Designing a minibinder against a HEAT repeat protein

The starting design is a 69-residue minibinder that lays two helices against a HEAT repeat domain-containing protein from Stappiaceae.

Target sequence: MRMQLAQILRKWDGKDTAPLEHAYSSFATEPDFTVHLVELCEIEECERGATWLLKHYVAKSRSGLPEQLAARHAAFAPKLTDWEARLHFLQYFEHLQIPEHLEDPLRQMIDSGLTSENKFVRAWSHYALAVLAQRFPAHKSHAIETLERSDACETAGSVKVRIRKALEKLKV

Starting binder: MAKSLEEELKERFEEIEDELFDIQMELYREFADESDGSELERIMNVLDRRYFELERRFYEFEEALEREQ

This is the structural model for those sequences.
């Protein structure tokens, strides 16, 4: 399974999701599927597809990863290089259990995305900031101030929508 | 506990909003390698403005529904 998944992900054109959907339907019921996906996220050639499959898994199962696996993946996430791989992580981040010692490295990753020229990464970085601040509330007021400042300056509608959702999450 | 109709409608709208966001990202992924990035940027700006307008209309609908309680 892992070697077949790796071959699919290395050969993937990075655009057409049909091969990824077929890989999911073929392997998602295998007992080590998510372990292999996390391992494949750590291979640069595979990270875009592997994080896509993790996002797809979280969406369909409505569950996150087992705690130990989530911690491994979150510890690696700041090393993801592909913009879409980072986007996928920011999107499923709210469904992961994150150990306290990872708060700072993840906050640095999220902070770098708040000013990304890629609006998709920028949008979900703002939402992830709220998720992090809700989990680890020491910096919650600062997160709210940052989000309010970003909302005042932001011009992309999709980013403004995510900032609004982020503020709703923190102010309730 | 049972979800109200309003709670279920809000969840449906959020799912639609997330899907629309992903459609924009998928279009960007498909065409980001094009040598003429200015045309893609104009298209993405149009889609982005429509997405924001749609989200505002979902919000207005949600408020209208709450007032009819």
């Amino acid at each position: 399974m892992r070697m077949q998944l790796a071959q699919i992900l290395r050969k993937w054109d990075g655009k057409d999701t049909a091969p990824l959907e077929h890989a999911y339907s073929s392997f998602a019921t295998e007992p080590d599927f998510t372990v292999h996906l996390v391992e494949l996220c750590e291979i640069e050639e595979c990270e875009r597809g592997a994080t896509w499959l993790l996002k797809h898994y979280v969406a369909k199962s409505r569950s996150g990863l087992p705690e130990q696996l989530a911690a491994r993946h979150a510890a690696f996430a700041p090393k993801l290089t592909d913009w879409e791989a980072r986007l996928h992580f920011l999107q499923y981040f709210e469904h992961l259990q994150i150990p306290e010692h990872l708060e700072d490295p993840l906050r640095q990753m999220i902070d770098s995305g708040l000013t990304s020229e890629n609006k998709f990464v920028r949008a979900w970085s703002h939402y992830a900031l709220a998720v992090l601040a809700q989990r680890f509330p020491a910096h919650k007021s600062h997160a709210i101030e940052t989000l309010e400042r970003s909302d005042a300056c932001e011009t992309a509608g999709s980013v403004k929508v995510r900032i609004r959702k982020a503020l709703e999450k923190l102010k309730v | 506990m049972a979800k109200s109709l309003e709670e279920e409608l809000k969840e449906r709208f959020e799912e639609i909003e997330d899907e629309l966001f992903d459609i924009q990202m998928e279009l960007y992924r498909e065409f980001a390698d094009e040598s003429d990035g200015s045309e893609l940027e104009r298209i993405m700006n149009v889609l982005d403005r429509r997405y924001f307008e749609l989200e505002r209309r979902f919000y207005e609908f949600e408020e209208a529904l709450e007032r009819e309680q």

On the binder's first helix, Phe21, Gln24, Met25 and Tyr28 gather around target Phe120, with charged residues on either side. The second helix runs along the target from Ala156 to Arg164. All structures here are models, and every effect on binding comes from calculation, with no experiment behind it. Each candidate is built from, and compared with, the best design so far, called the template.

Candidate 1. If the binder is given leucine in place of Phe21, it is predicted to bind less strongly. In the template, this first-helix ring nestles among target Phe120, Ala123, Trp124 and Ser158. The variant cannot be placed reliably, so its contacts are unknown. Leucine is hydrophobic too, but probably fills this aromatic site less well than a broad, flat ring.

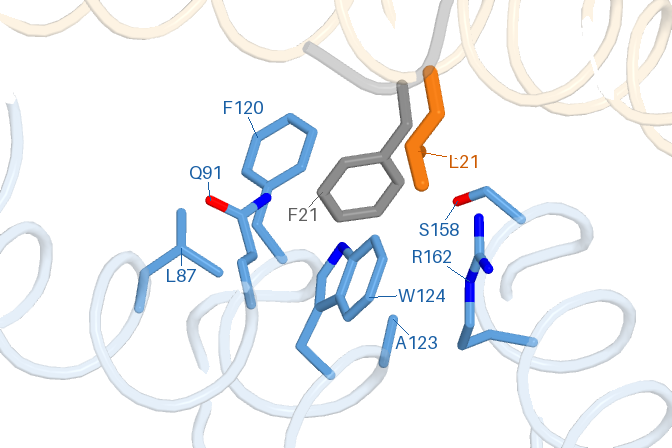
Leucine in place of Phe21 near target Phe120, Ala123 and Trp124, with the old side chain gray, the new one orange and target residues blue. These views use one predicted model apiece and draw its polar contacts as dashes; the text goes by what most predictions agree on, which may be fewer bonds.

Candidate 2. Were the binder to take glutamine in place of Arg29 and tyrosine in place of Asp48, the expected result would be a large loss of binding. Arg29, on the first helix, forms a salt bridge with target Glu84 and a hydrogen bond to the backbone of target Lys15. Asp48, on the second, pairs with target Lys119 and hydrogen-bonds to Gly157 and Ser158. Both charges disappear and no dependable pose emerges, leaving each substitution's share uncertain.

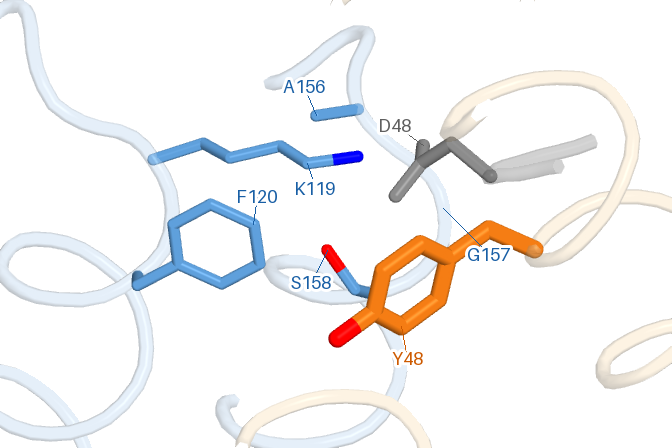
Tyrosine in place of Asp48, laid onto the earlier design's pose, near target Lys119, Gly157 and Ser158.

Candidate 3. The variant with glutamine in place of Tyr59 is predicted to bind more tightly than the template. The tyrosine, late in the second helix, has no lasting contact with the target, whereas glutamine rests against target Arg164. A flexible polar side chain may suit this charged edge better than a bulky ring. Gln59 is carried forward.

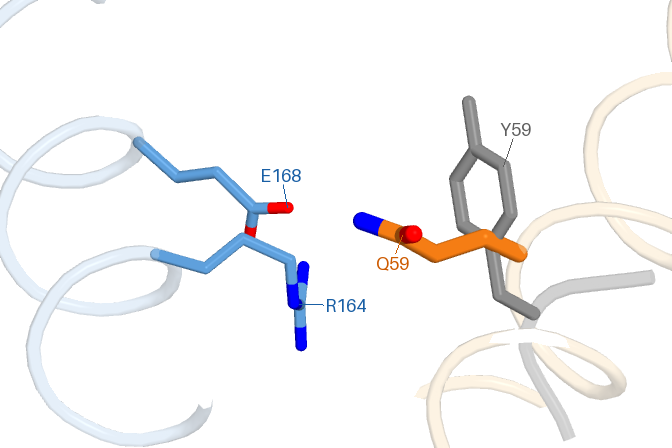
Glutamine in place of Tyr59, with target Arg164 and Glu168.

Candidate 4. With tryptophan in place of Glu14 and leucine in place of Tyr28, computed binding comes out far weaker than for the template. Both lie on the first helix, where Glu14 only grazes target Lys165 and Tyr28 leans on target Trp83 and Phe120. The variant's position is unresolved. Losing the ring-to-ring packing is a plausible cause, but the added tryptophan could also contribute.

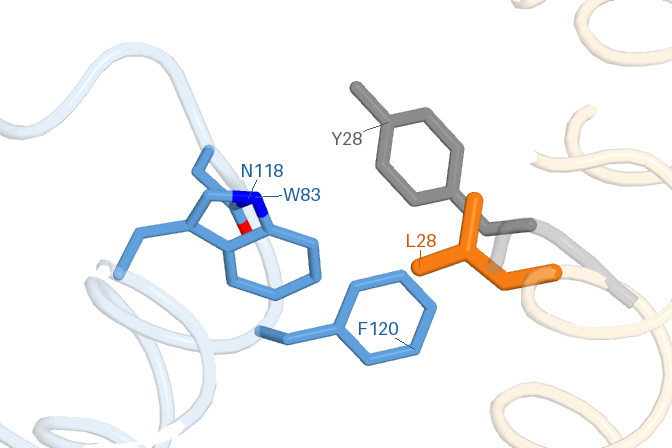
Leucine in place of Tyr28, with target Trp83, Asn118 and Phe120.

Candidate 5. The variant with alanine in place of Gln24 is a much weaker predicted binder than the template. This first-helix glutamine hydrogen-bonds to target Lys119 while lying against Phe120. The alanine variant has no trustworthy pose, but a methyl group offers neither the reach nor the polar tip, which probably accounts for the loss.

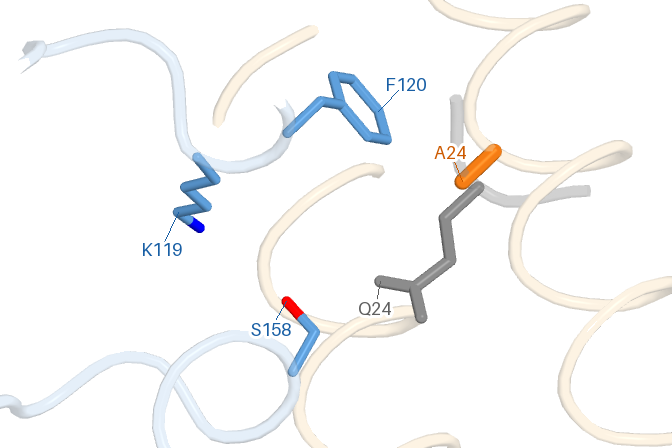
Alanine in place of Gln24, with target Lys119, Phe120 and Ser158.

Candidate 6. If the binder receives methionine in place of Phe21, it is expected to bind less strongly. Methionine still touches target Phe120 and Ser158 but misses Ala123 and Trp124. Binder Met25 also loses target Trp83, and Arg29 loses its backbone hydrogen bond to target Lys15. Together with the leucine result, this suggests that the site prefers a ring to a hydrophobic chain.

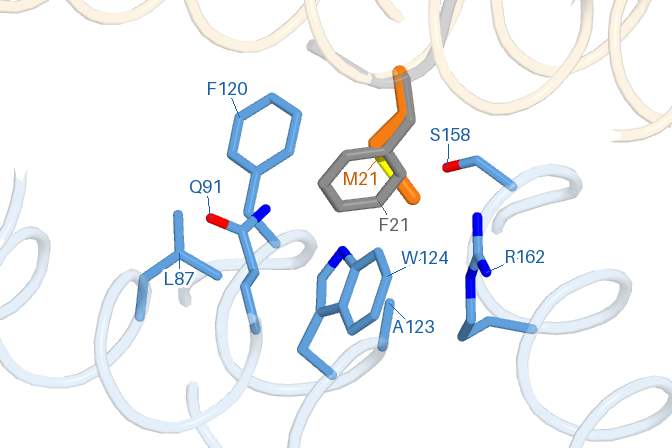
Methionine in place of Phe21, with target Phe120, Ala123, Trp124 and Ser158.

Candidate 7. Were the binder to take glutamate in place of Gln59, the modelled result would be essentially no change in binding. The contact with target Arg164 lapses, and no salt bridge replaces it. That contact is therefore a doubtful explanation for the earlier gain, which may owe more to removing tyrosine. The template keeps Gln59.

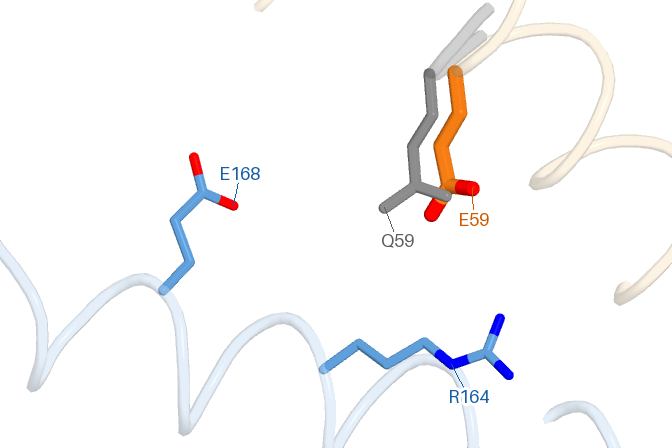
Glutamate in place of Gln59, with target Arg164 and Glu168.

Candidate 8. The variant with histidine in place of Arg29 is predicted to bind less tightly than the template. Histidine still touches target Lys15 and hydrogen-bonds to target Glu84, but the salt bridge and the backbone hydrogen bond are gone. Binder Asp22 also loses its pairing with target Lys55, and Phe21 gives up some packing. Shorter and mostly uncharged, histidine seems unable to serve both partners as arginine does.

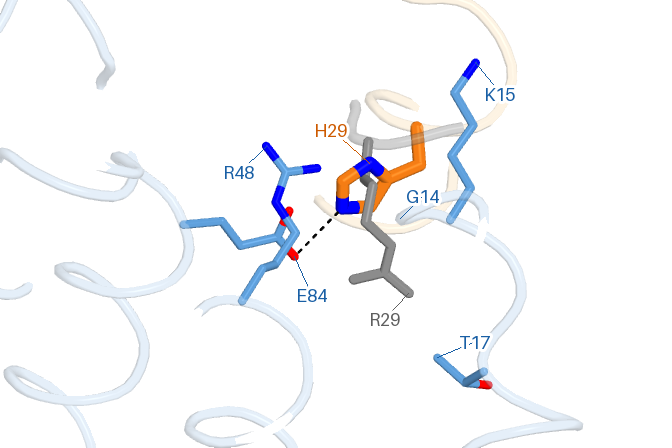
Histidine in place of Arg29, with target Gly14, Lys15 and Glu84.

Candidate 9. With valine in place of Met25 and arginine in place of Glu30, predicted binding comes out stronger than for the template. Valine retains methionine's contacts with target Trp83, Leu87 and Phe120, using a smaller, less flexible side chain. At the end of the first helix, Glu30's backbone hydrogen bond to target Lys15 gives way to a salt bridge from arginine to target Asp16. Binder Arg29 also comes to touch target Gly14. Either substitution could supply the gain, and both enter the template.

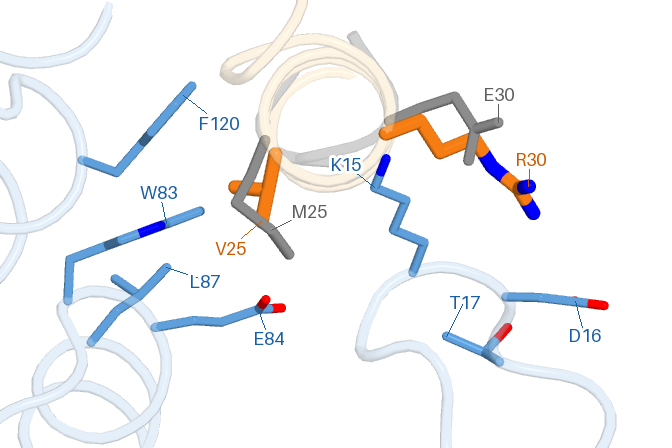
Valine in place of Met25 and arginine in place of Glu30, with target Lys15, Asp16, Trp83, Leu87 and Phe120.

Candidate 10. The variant with aspartate in place of Lys10 and threonine in place of Asp48 is a far weaker binder than the template in the model. Lys10, early in the first helix, pairs with target Glu168, while aspartate there finds no stable partner. Threonine touches target Gly157 but lacks Asp48's salt bridge and hydrogen bonds. Binder Phe52 and Glu55 shed contacts as well. Both helices lose a charge pairing, so the cost may be shared.

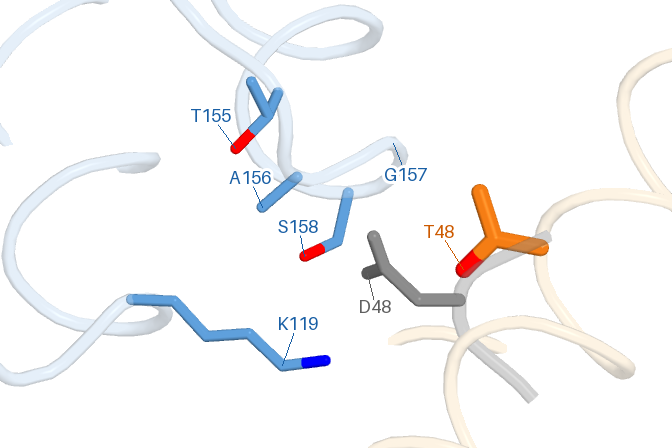
Threonine in place of Asp48, with target Lys119, Ala156, Gly157 and Ser158.

Candidate 11. If the binder is given aspartate in place of Glu17 and tyrosine in place of Arg29, it is predicted to bind much less strongly. On the first helix, aspartate preserves the salt bridge to target Lys165 and adds one to Arg162. Tyrosine lies against target Trp83, abandoning arginine's links to target Gly14, Lys15 and Glu84. Binder Gln24 also stops hydrogen-bonding to target Lys119. Given the histidine result, position 29 is the likelier cause, though this pair cannot establish it.

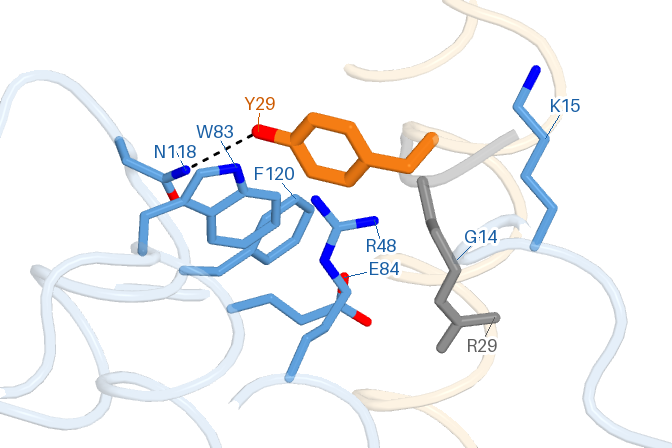
Tyrosine in place of Arg29, with target Gly14, Lys15, Trp83 and Glu84.

Candidate 12. Were the binder to take tryptophan in place of Asp33, the computed result would be a loss of binding. In the template, this aspartate in the loop between the helices forms a salt bridge with target Lys15. Tryptophan makes no persistent contact, so a useful charge appears to be traded for bulk with nothing to rest on.

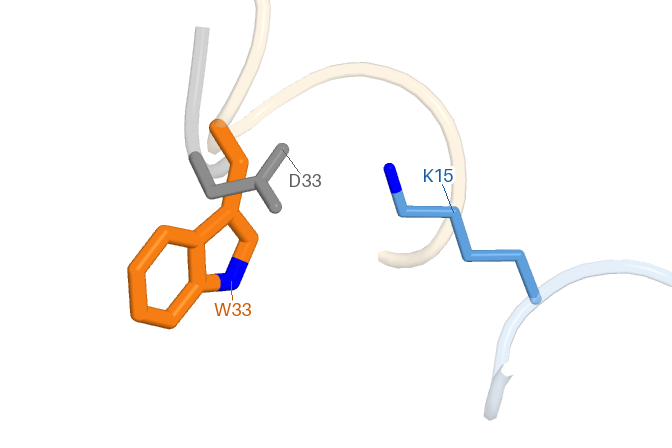
Tryptophan in place of Asp33, with target Lys15.

Candidate 13. The variant with lysine in place of Arg30 is expected to bind about as tightly as the template. Lysine drops the salt bridge to target Asp16 and only brushes target Lys15, which gains binder Glu34 as a partner. Either the new pairing compensates or the old one matters little. Arg30 stays.

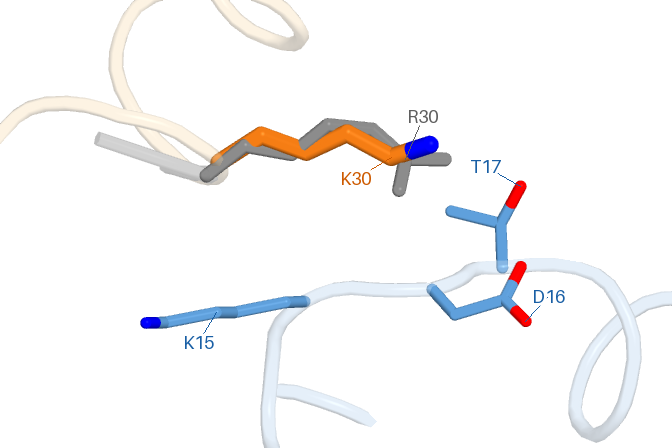
Lysine in place of Arg30, with target Lys15, Asp16 and Thr17.

Candidate 14. With lysine in place of Tyr51, modelled binding comes out weaker than for the template. This second-helix ring covers target Ser158 and Val161. Lysine keeps only the Ser158 contact and brings a positive charge close to target Arg162, while binder Gln24 loses its hydrogen bond to target Lys119. Poorer packing and charge repulsion probably both contribute.

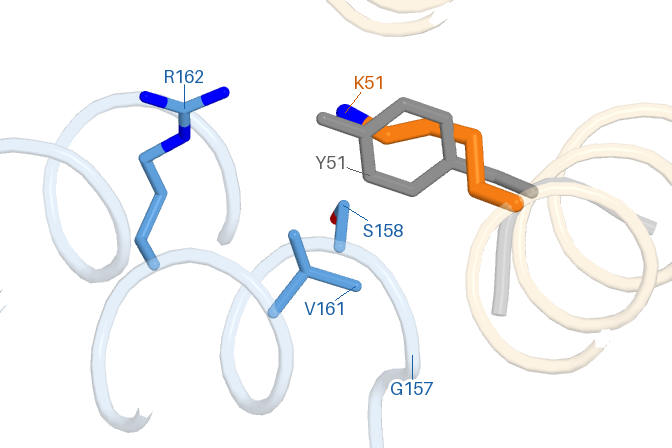
Lysine in place of Tyr51, with target Ser158, Val161 and Arg162.

Candidate 15. The variant with tyrosine in place of Met44 and methionine in place of Asp48 is a far weaker predicted binder than the template. Met44 ordinarily reaches from the second helix to target Phe120, and Asp48 ties target Lys119 to the region around Ser158. Neither replacement holds a contact, and binder Tyr51 and Phe52 lose target Val161 and Lys160, respectively. The second helix appears to loosen, though the substitutions' effects cannot be separated.

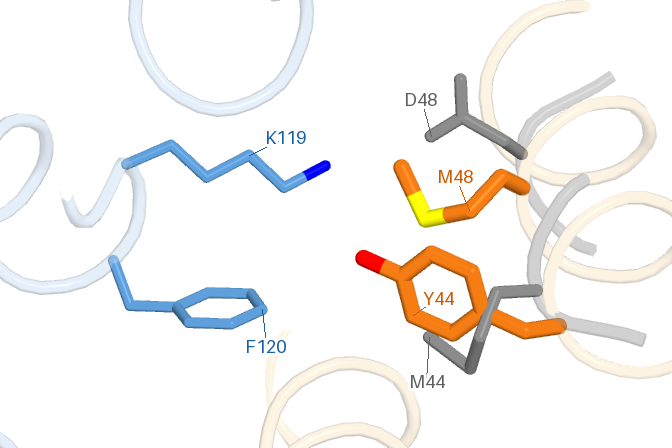
Tyrosine in place of Met44 and methionine in place of Asp48, with the old binder laid onto the new pose, near target Lys119 and Phe120.

Candidate 16. If the binder receives serine in place of Asp48, it is predicted to bind less strongly. Serine retains a hydrogen bond to target Ser158 but loses the Lys119 salt bridge and the backbone bonds at Gly157 and Ser158. Binder Gln24 also lets go of Lys119. With this position changed alone, we can infer that its carboxylate matters, presumably because it accepts hydrogen bonds and balances the lysine's charge at once.

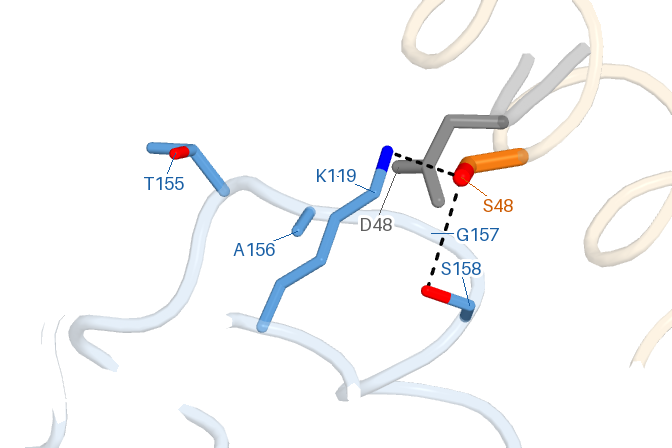
Serine in place of Asp48, with target Lys119, Gly157 and Ser158.

Candidate 17. Were the binder to take aspartate in place of Glu55, the predicted result would be an improvement in binding. In the current template, this second-helix glutamate touches target Val161 and pairs with Lys165. Aspartate keeps the Val161 contact and pairs with Arg164 instead. Binder Asp22 and Gln24 gain hydrogen bonds to target Gln91 and Ser158, respectively, although Phe52 loses touch with Arg164. The shorter acid may let the whole binder settle more favorably. Asp55 is carried forward.

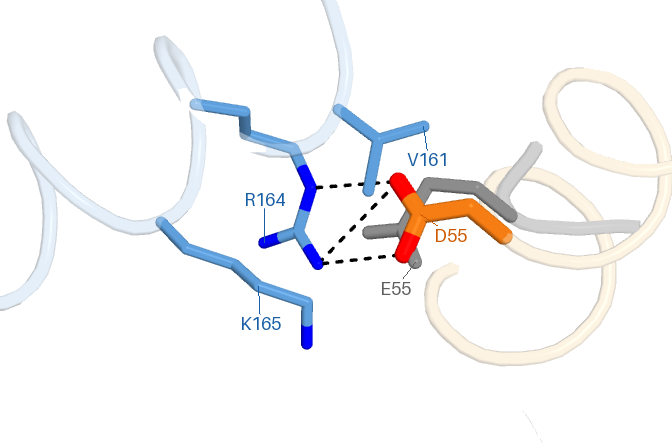
Aspartate in place of Glu55, with target Val161, Arg164 and Lys165.

Candidate 18. The variant with methionine in place of Val46 and tyrosine in place of Phe52 is computed to bind about as tightly as the template. On the second helix, neither residue at position 46 engages the target, and tyrosine lies against target Gly157 and Lys160 as phenylalanine does. Binder Gln24 loses its bond to target Ser158 with no evident cost. Preserving the ring seems sufficient, and neither substitution is kept.

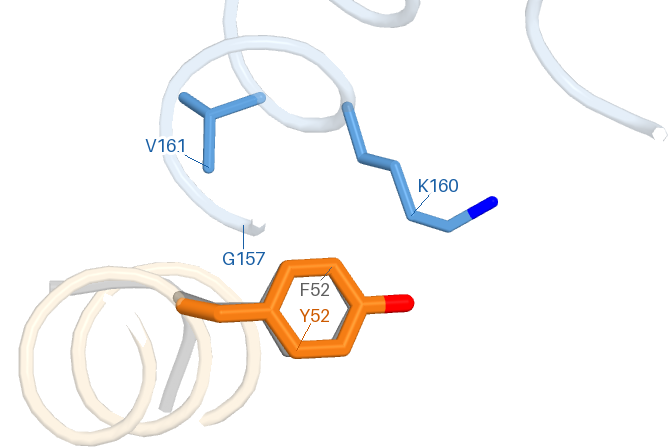
Tyrosine in place of Phe52, with target Gly157, Lys160 and Val161.

The best design overall is candidate 17, which carries Val25, Arg30, Asp55 and Gln59. It is predicted to bind far more strongly than the starting design, and its interface is modelled with confidence.

Final binder: MAKSLEEELKERFEEIEDELFDIQVELYRRFADESDGSELERIMNVLDRRYFELDRRFQEFEEALEREQ

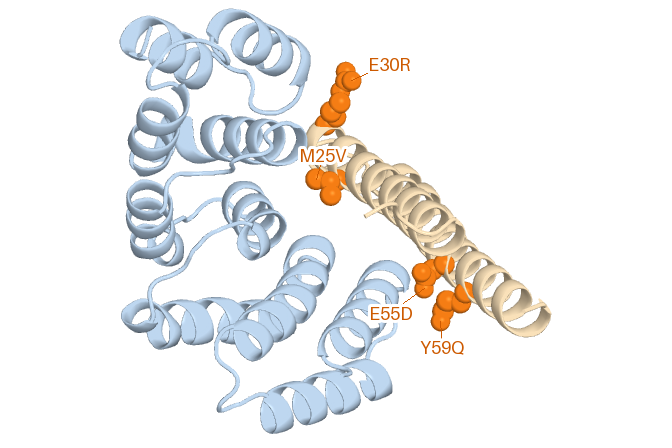
The whole final complex, with the target pale blue, the binder pale orange and the side chains that differ from the start as orange spheres.

What does this target want from a binder? Around target Phe120, the predictions favor an aromatic ring at binder position 21 and a long polar side chain, glutamine, at 24. Valine at 25, Tyr28 and Met44 complete this patch, though each was changed only alongside another residue. On the second helix, they favor Tyr51 over target Val161 and accept either phenylalanine or tyrosine at 52.

Around that core, the predictions favor matched charges: Asp48 against target Lys119 and the nearby backbone, Arg29 between target Glu84 and Lys15, Asp33 beside target Lys15, and the shorter acid at 55 by target Arg164. Binder Lys10, Glu17, Asp18 and Asp22 add salt bridges whose individual worth is untested. The edges are more permissive, taking arginine or lysine at 30 and glutamine or glutamate at 59. The predictions argue against replacing the ring at 21 with a chain, trimming Gln24 to alanine, removing the charge at 29, 33 or 48, and placing a positive side chain at 51 near target Arg162.